# Reading the interface of a minibinder for a DUF6795 protein

The starting design is a 74-residue helical minibinder that rests its third and fourth helices against the strands and neighboring loops of a DUF6795 domain-containing protein from Rheinheimera. All structures here are models, so every effect on binding is a prediction.

Target sequence: MFSWFKKYDVHLSPAVQGQVLLNGQPLVGAVVSRELNYDKEFVDKTTTDAKGHFSFTEKNIRSRKPGSLWEMRTRQVIVVHHNQQPYLLWYLTTSSIKPQQAVVQRLAALNCDLKDEEQDQVFANVETPHFPHGVVSICRWPD

Starting binder: MKYLKEAEDFLKENGIDLEEAIKKTKDDEKKAILWQLKYMLDDLENPSDKPWYEQFGKSRLKRLKKLAEEIKKQ

This is the structural model for those sequences.
């Protein structure tokens, strides 16, 4: 029996909670888009509120792709648009189809200011310790 | 894909094989950074219908140039 008949629960993204500032002031009414790419592209959008806050719900799918002959990765991209300029809030590519503790924690607290530059952000990977999460983002996670 | 060609030209001019650099890298955190750079460059080879993806090509090229200095030290 070929494993490609089996369907899997594929976790594409945890719930997201964040805030967008511009020079310390809430960026109000800005469009935030989340792009999740696994076997196909899923895009959803929201807008920042009066305090610059935005959120997305958790996204999971059912897929036969984990059992296929093709190696699959999930790309997670979150972007805010201001004056027709995109700002990268989150970029991560992962081969995991399950929730990952550090990703859940960091996406629950995106603290972003458009004045900040993109940086490589490295988070410990509890599930696979030798493969830390490499995230590209303008956002910061204070210790 | 303007930034993809620039990234490819830069790698060739500097004799950098990104996959080989990843293999040589022993620091898990540095390796994770190099993998994400590779994934971002791979995205440029598989273009999205989202025009804003091209705008991220500039930041990806900047990251490549910074990391090239670290790779050469290895």
């Amino acid at each position: 029996m070929f494993s490609w008949f089996k369907k899997y629960d594929v976790h594409l993204s945890p719930a997201v909670q964040g805030q967008v500032l511009l020079n310390g002031q809430p960026l109000v009414g800005a469009v935030v888009s989340r792009e999740l790419n696994y076997d196909k592209e899923f895009v959803d959008k929201t807008t920042t509120d009066a305090k610059g806050h935005f959120s997305f719900t958790e996204k999971n799918i059912r897929s036969r792709k984990p059992g296929s002959l093709w190696e699959m990765r999930t790309r997670q991209v979150i972007v805010v648009h201001h004056n027709q300029q995109p700002y990268l809030l989150w970029y991560l590519t992962t081969s995991s189809i399950k929730p990952q503790q550090a990703v859940v924690q960091r996406l629950a607290a995106l603290n972003c200011d458009l004045k900040d530059e993109e940086q490589d952000q490295v988070f410990a990977n509890v599930e696979t310790p030798h493969f830390p999460h490499g995230v590209v983002s303008i956002c910061r996670w204070p210790d | 894909m303007k930034y993809l060609k620039e990234a490819e030209d830069f790698l060739k001019e500097n004799g950098i094989d990104l996959e080989e650099a990843i293999k040589k890298t022993k620091d898990d955190e540095k390796k994770a950074i190099l993998w994400q750079l590779k994934y971002m460059l791979d995205d440029l080879e598989n273009p999205s219908d989202k025009p804003w993806y091209e705008q991220f090509g500039k930041s990806r090229l900047k990251r490549l140039k910074k990391l090239a200095e670290e790779i050469k030290k290895q």

The binder's helix 3 runs from the target's Pro132 past Tyr91 to Arg75. Helix 4 covers a hydrophobic patch around the target's Val79, Pro86 and Leu88 and reaches its acidic Glu118 and Asp120. Each design mutates the parent sequence, meaning the best binder so far.

## Helix 4 and the margins of the site

Gln55 in helix 4 lies against the target's Pro86. Is the glutamine 55 to glutamate design predicted to bind less well than the parent sequence? Yes, less well. Glu55 still touches the proline, but the binder's Gln36 loses a hydrogen bond to the target's Gly134, and Met40 leaves the target's Val136. The local contact does not explain the decline.

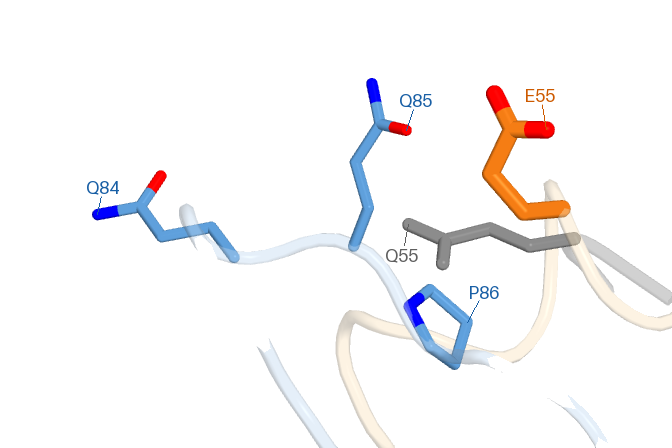
Glutamine 55 to glutamate beside the target's Gln84, Gln85 and Pro86, with the old side chain gray, the new one orange and target residues blue. Only one of the repeated predictions is pictured each time, with dashes for its possible hydrogen bonds; the discussion ignores those that don't recur across predictions.

Neither Trp35 in helix 3 nor Pro47 in the following loop makes lasting contact with the target. Is predicted binding preserved, improved or reduced by tryptophan 35 to tyrosine plus proline 47 to isoleucine? Greatly reduced. The model finds no convincing placement for the binder. One or both original residues may support its fold.

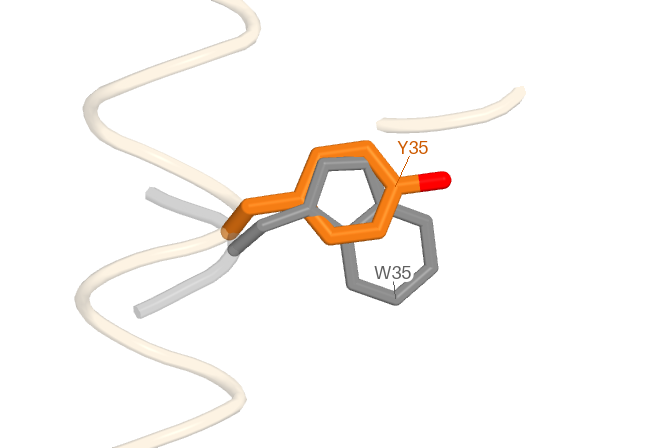
Tryptophan 35 to tyrosine, overlaid on the earlier pose, with no target residue near enough to draw.

Ser59 in helix 4 hydrogen bonds to the target's Glu118. Compared with the parent sequence, does serine 59 to glycine improve predicted binding? No, it is about on a par. Glycine gives up the contact, which suggests that this bond contributes little. The serine stays.

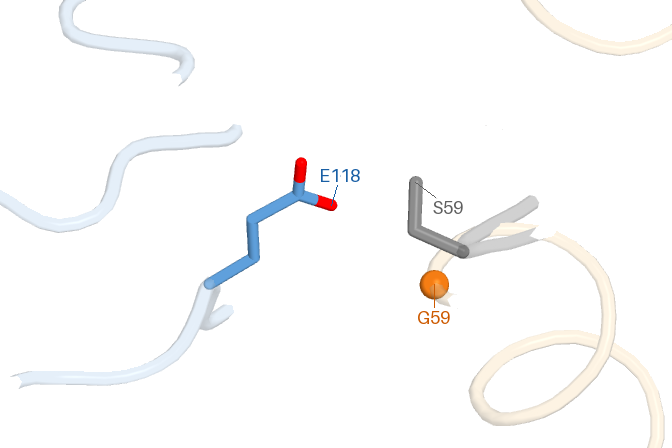
Serine 59 to glycine near the target's Glu118.

Thr25 sits in the loop before helix 3, off the interface. Is threonine 25 to methionine predicted to be worse at binding? No, it is better, and this becomes the parent sequence. Met25 makes no steady contact either. Elsewhere, the binder's Arg60 gains a salt bridge to the target's Asp120 and packs against Val136, while the backbone of binder Met40 bonds to target Tyr91. Contacts with the target's His130 and Gly134 weaken. The benefit seems indirect, perhaps through how the helices settle.

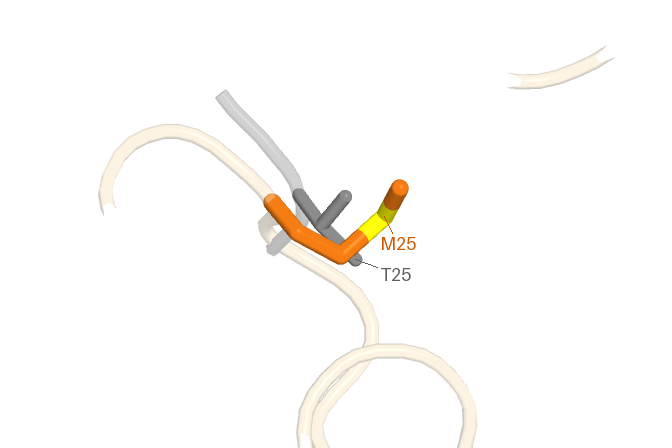
Threonine 25 to methionine, with no target residue close enough to show.

Arg63 in helix 4 forms a salt bridge with the target's Asp120. Is arginine 63 to lysine a predicted gain, loss or wash? A loss. Lysine keeps the bridge, and the binder's Gln55 even gains a hydrogen bond to the target's Gln85. Arginine's broad guanidinium group may hold the carboxylate better than a single amine does.

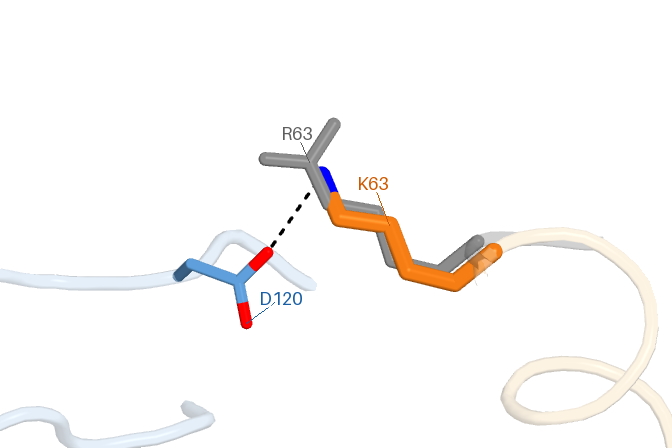
Arginine 63 to lysine beside the target's Asp120.

## Helix 3 and its neighbors across the strands

Gln36 in helix 3 hydrogen bonds to the backbone of the target's Thr93 and touches Leu92 and Gly134, while the binder's Phe56 rests on target Leu88. Would glutamine 36 to isoleucine plus phenylalanine 56 to valine give a better predicted binder? No, a much worse one. Ile36 meets the target's Asp120, Gly134 and Val136, and Val56 still reaches Leu88, but the pose shifts. The Thr93 bond disappears, as do the bonds from the backbone of binder Tyr39 and Met40 to target Tyr91. Either mutation could be responsible.

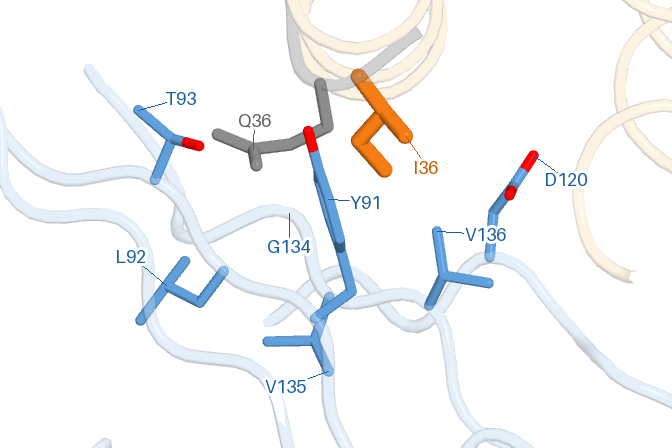
Glutamine 36 to isoleucine among the target's Tyr91, Thr93, Asp120, Gly134 and Val136.

Ala32, early in helix 3, touches the target's Pro132. At the far end, Asp43 forms a salt bridge with the target's Arg75 and a hydrogen bond with Tyr91. Does alanine 32 to valine with aspartate 43 to glutamate bind less well in the model? Yes, less well. Val32 adds contact with the target's Gly134, and Glu43 keeps the bridge but loses Tyr91. The backbone bonds to that tyrosine go too. Either larger side chain might nudge the helix out of place.

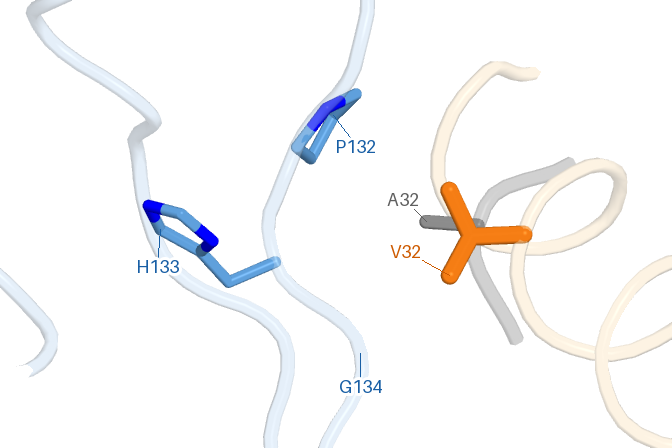
Alanine 32 to valine against the target's Pro132, His133 and Gly134.

Back at Gln36 and its bond to the target's Thr93 backbone, is predicted binding preserved, improved or reduced by glutamine 36 to methionine alone? Reduced. Methionine spreads over the target's Asp120, Gly134, Val135 and Val136, but cannot replace the amide's hydrogen bond. The binder's Met40 also loses its bond to target Tyr91. Both hydrophobic replacements suggest that this spot prefers a polar anchor to extra packing.

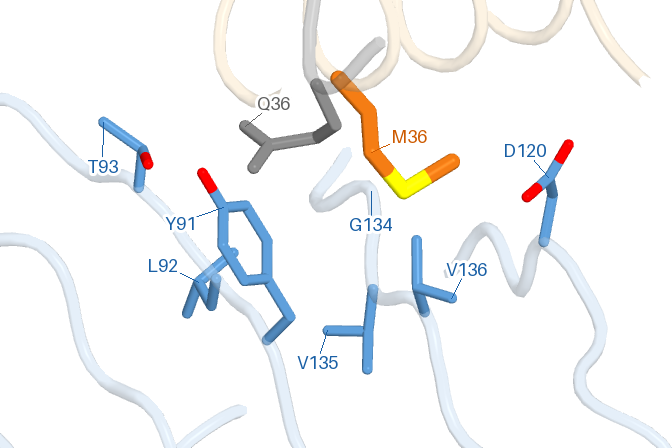
Glutamine 36 to methionine near the target's Thr93, Asp120, Gly134, Val135 and Val136.

Ala32 rests on the target's Pro132, and Arg60 in helix 4 engages the target's Asp120 and Val136. Does alanine 32 to glycine with arginine 60 to leucine improve predicted binding? No, it declines sharply. Gly32 only grazes the target's loop, Leu60 makes no lasting contact, and the backbone bonds to target Tyr91 vanish. Lost packing and a lost charge pair are both plausible causes.

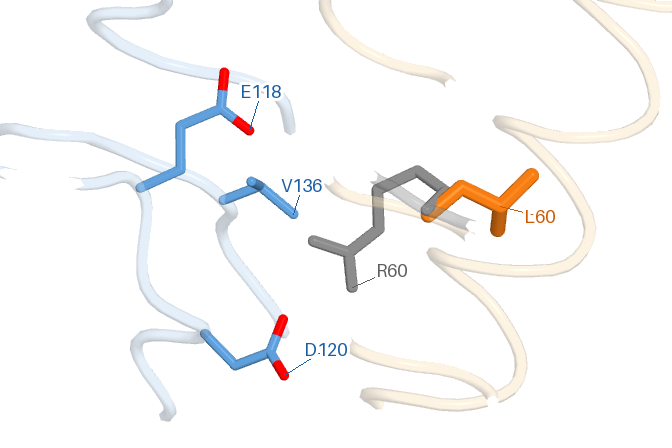
Arginine 60 to leucine opposite the target's Glu118, Asp120 and Val136.

The parent sequence still presents the small methyl group of Ala32 to the target's Pro132. Is alanine 32 to glutamate, on its own, predicted to be worse? Yes, far worse. Glu32 touches the target's Pro132 and Gly134, but the backbone bonds to its Tyr91 break again. A long, charged side chain probably fits poorly this close to the loop.

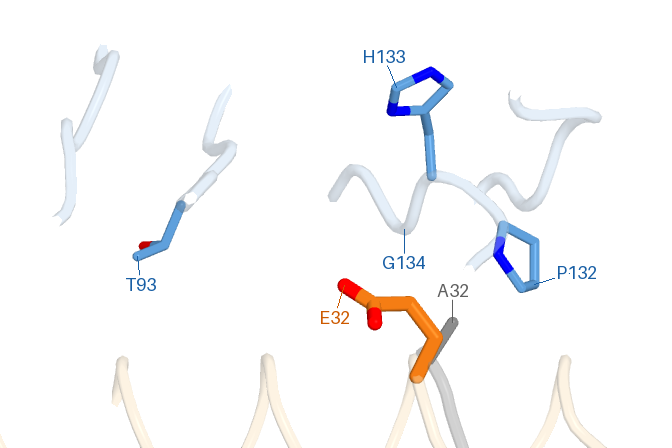
Alanine 32 to glutamate near the target's Thr93, Pro132, His133 and Gly134.

Asp28 at the start of helix 3 touches the target's Pro132. Tyr39 packs against the target's Arg73 and Thr93 and hydrogen bonds to Arg73 and, through its backbone, Tyr91. Is aspartate 28 to tyrosine plus tyrosine 39 to aspartate a predicted gain, loss or wash? A large loss, with no reliable pose to inspect. Removing a well-connected ring is a likely cause, though the new bulk at position 28 could also matter.

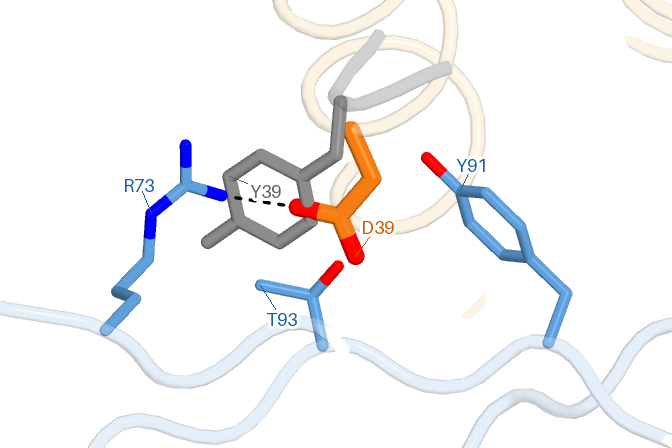
Tyrosine 39 to aspartate near the target's Arg73, Tyr91 and Thr93.

## Around the target's Leu88 and Tyr91

Glu29 in helix 3 lies against the target's Val122, and Phe56 in helix 4 against its Leu88. Would glutamate 29 to phenylalanine plus phenylalanine 56 to methionine make a better predicted binder? No, a far worse one. Phe29 adds contact with the target's Pro132, while Met56 trades Leu88 for Tyr91, and the backbone bonds to that tyrosine disappear. A flexible chain may be a poor substitute for the ring at 56, but the two mutations cannot be separated.

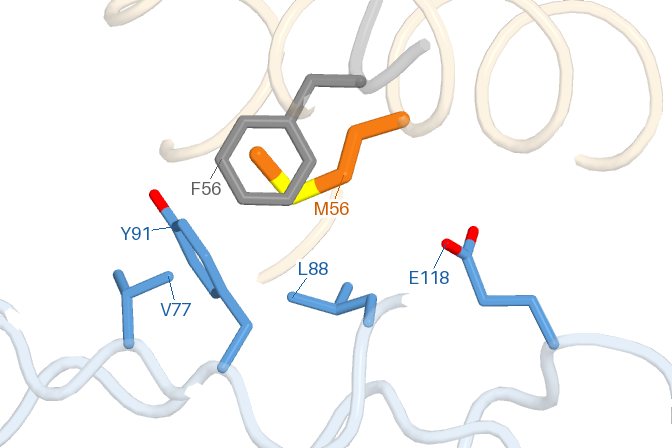
Phenylalanine 56 to methionine among the target's Val77, Leu88, Tyr91 and Glu118.

In helix 4, Tyr53 hydrogen bonds to the target's Arg75, and Gln55 touches its Pro86. Is tyrosine 53 to methionine with glutamine 55 to glutamate predicted to bind less well? No, it binds better, and both mutations enter the parent sequence. Met53 has no steady target contact and Glu55 stays on the proline, so the contacts do not explain the gain. Glu55 alone hurt the starting design, which hints at a role for Met53, but Met25 has also arrived since then.

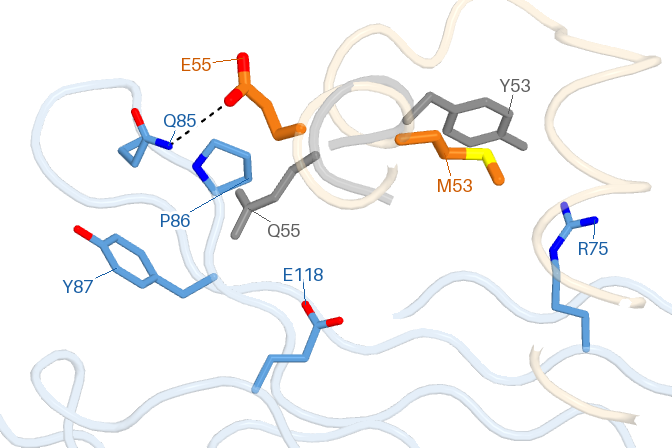
Tyrosine 53 to methionine and glutamine 55 to glutamate, with the target's Arg75, Gln85 and Pro86.

Met40 and Asp43 in helix 3 both engage the target's Tyr91, and Asp43 also pairs with its Arg75. Is predicted binding preserved, improved or reduced by methionine 40 to isoleucine plus aspartate 43 to histidine? Roughly preserved, so the parent sequence stands. Ile40 touches the tyrosine without the backbone bond. His43 packs against and hydrogen bonds to both target residues, perhaps making up for the lost salt bridge.

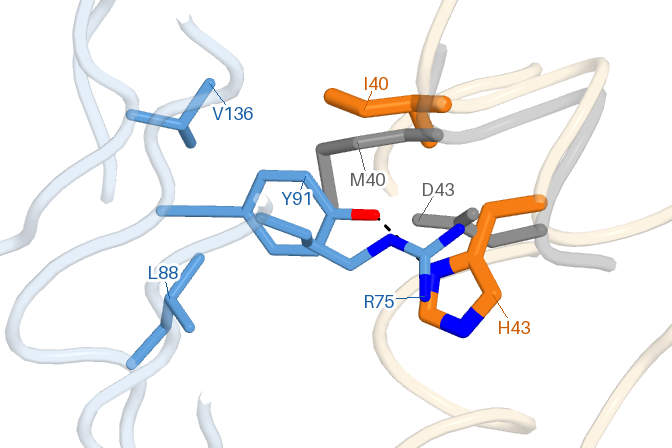
Aspartate 43 to histidine and methionine 40 to isoleucine near the target's Arg75, Leu88, Tyr91 and Val136.

Met40 holds the target's Tyr91 through both packing and a backbone hydrogen bond. Does methionine 40 to alanine improve predicted binding? Yes, and it is carried forward. Alanine keeps both interactions. The binder's Phe56 moves from the target's Val79 and Pro86 onto Tyr91, and binder Trp52 gains a hydrogen bond to target Glu35. The smaller side chain may leave room for helix 4 to settle around the tyrosine.

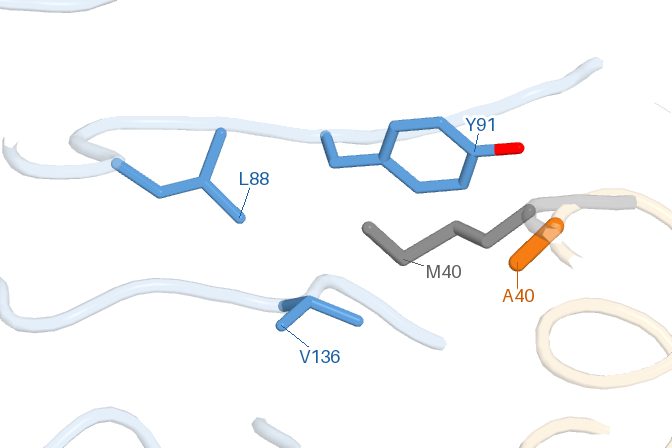
Methionine 40 to alanine near the target's Leu88, Tyr91 and Val136.

Phe56 now spans the target's Leu88 and Tyr91, while Arg60 bridges its Glu118 and Asp120 and touches Val136. Is phenylalanine 56 to tyrosine with arginine 60 to tryptophan predicted to be worse? Yes, much worse. Tyr56 bonds to the backbone of the target's Leu88, and Trp60 takes its place against Tyr91. Both salt bridges go, along with the backbone bond from binder Ala40. Losing the positive charge is a plausible cause, though neither mutation is tested alone.

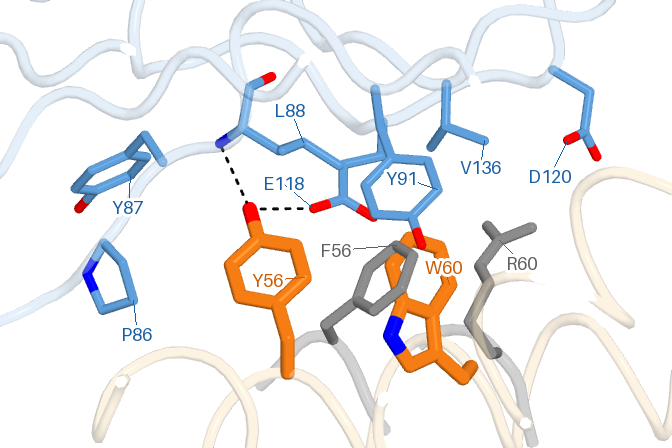
Phenylalanine 56 to tyrosine and arginine 60 to tryptophan, with the target's Leu88, Tyr91, Glu118 and Asp120.

Ala40 sits against the target's Tyr91 and bonds to it through the backbone. Is alanine 40 to isoleucine a predicted gain, loss or wash? A large loss, and the model cannot place the binder with confidence. Branching may crowd the tyrosine, yet isoleucine was tolerated alongside His43. That earlier design differs from this one only at position 43, suggesting that histidine compensates where aspartate does not.

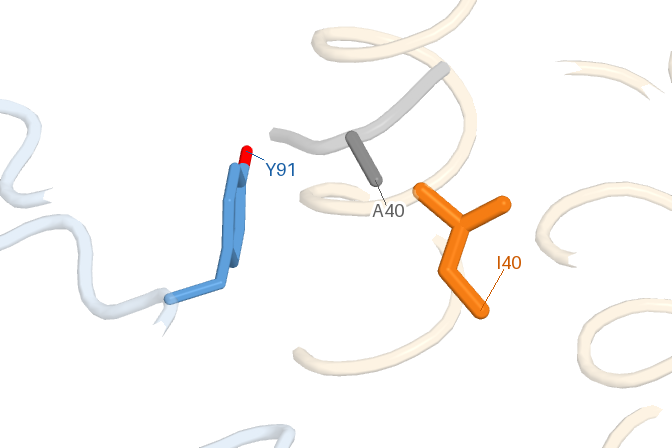
Alanine 40 to isoleucine, overlaid on the earlier pose beside the target's Tyr91.

## The interface as a whole

The best design carries threonine 25 to methionine, methionine 40 to alanine, tyrosine 53 to methionine and glutamine 55 to glutamate. It is predicted to bind far better than the starting design, with a confidently modeled interface.

Final binder: MKYLKEAEDFLKENGIDLEEAIKKMKDDEKKAILWQLKYALDDLENPSDKPWMEEFGKSRLKRLKKLAEEIKKQ

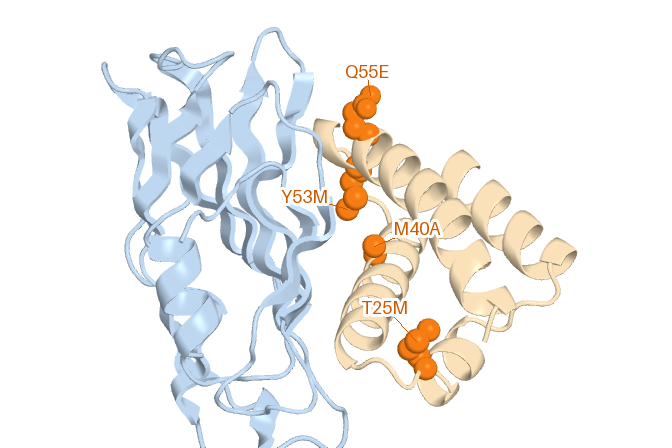
The final complex, with the target pale blue, the binder pale orange and side chains that differ from the start as orange spheres.

The predictions favor a helix 3 that sits close to the target, with alanine at 32 against its Pro132, alanine at 40 against its Tyr91, and glutamine at 36 bonding to its Thr93 backbone. The binder's Tyr39 covers the target's Arg73, and position 43 suits a polar group that reaches both Arg75 and Tyr91 on the target.

On helix 4, the favored design keeps Trp52 and Phe56 over the hydrophobic patch and arginines at 60 and 63 facing the target's acids. The evidence for Tyr39, Phe56 and Arg60 comes from paired mutations, and Trp52 is never varied.

The models argue against glutamate at 32, hydrophobic replacements at 36, isoleucine at 40 alongside Asp43, and lysine at 63. Above all, they favor keeping the backbone of helix 3 bonded to the target's Tyr91, since many of the poorer designs add contacts elsewhere while losing that hold.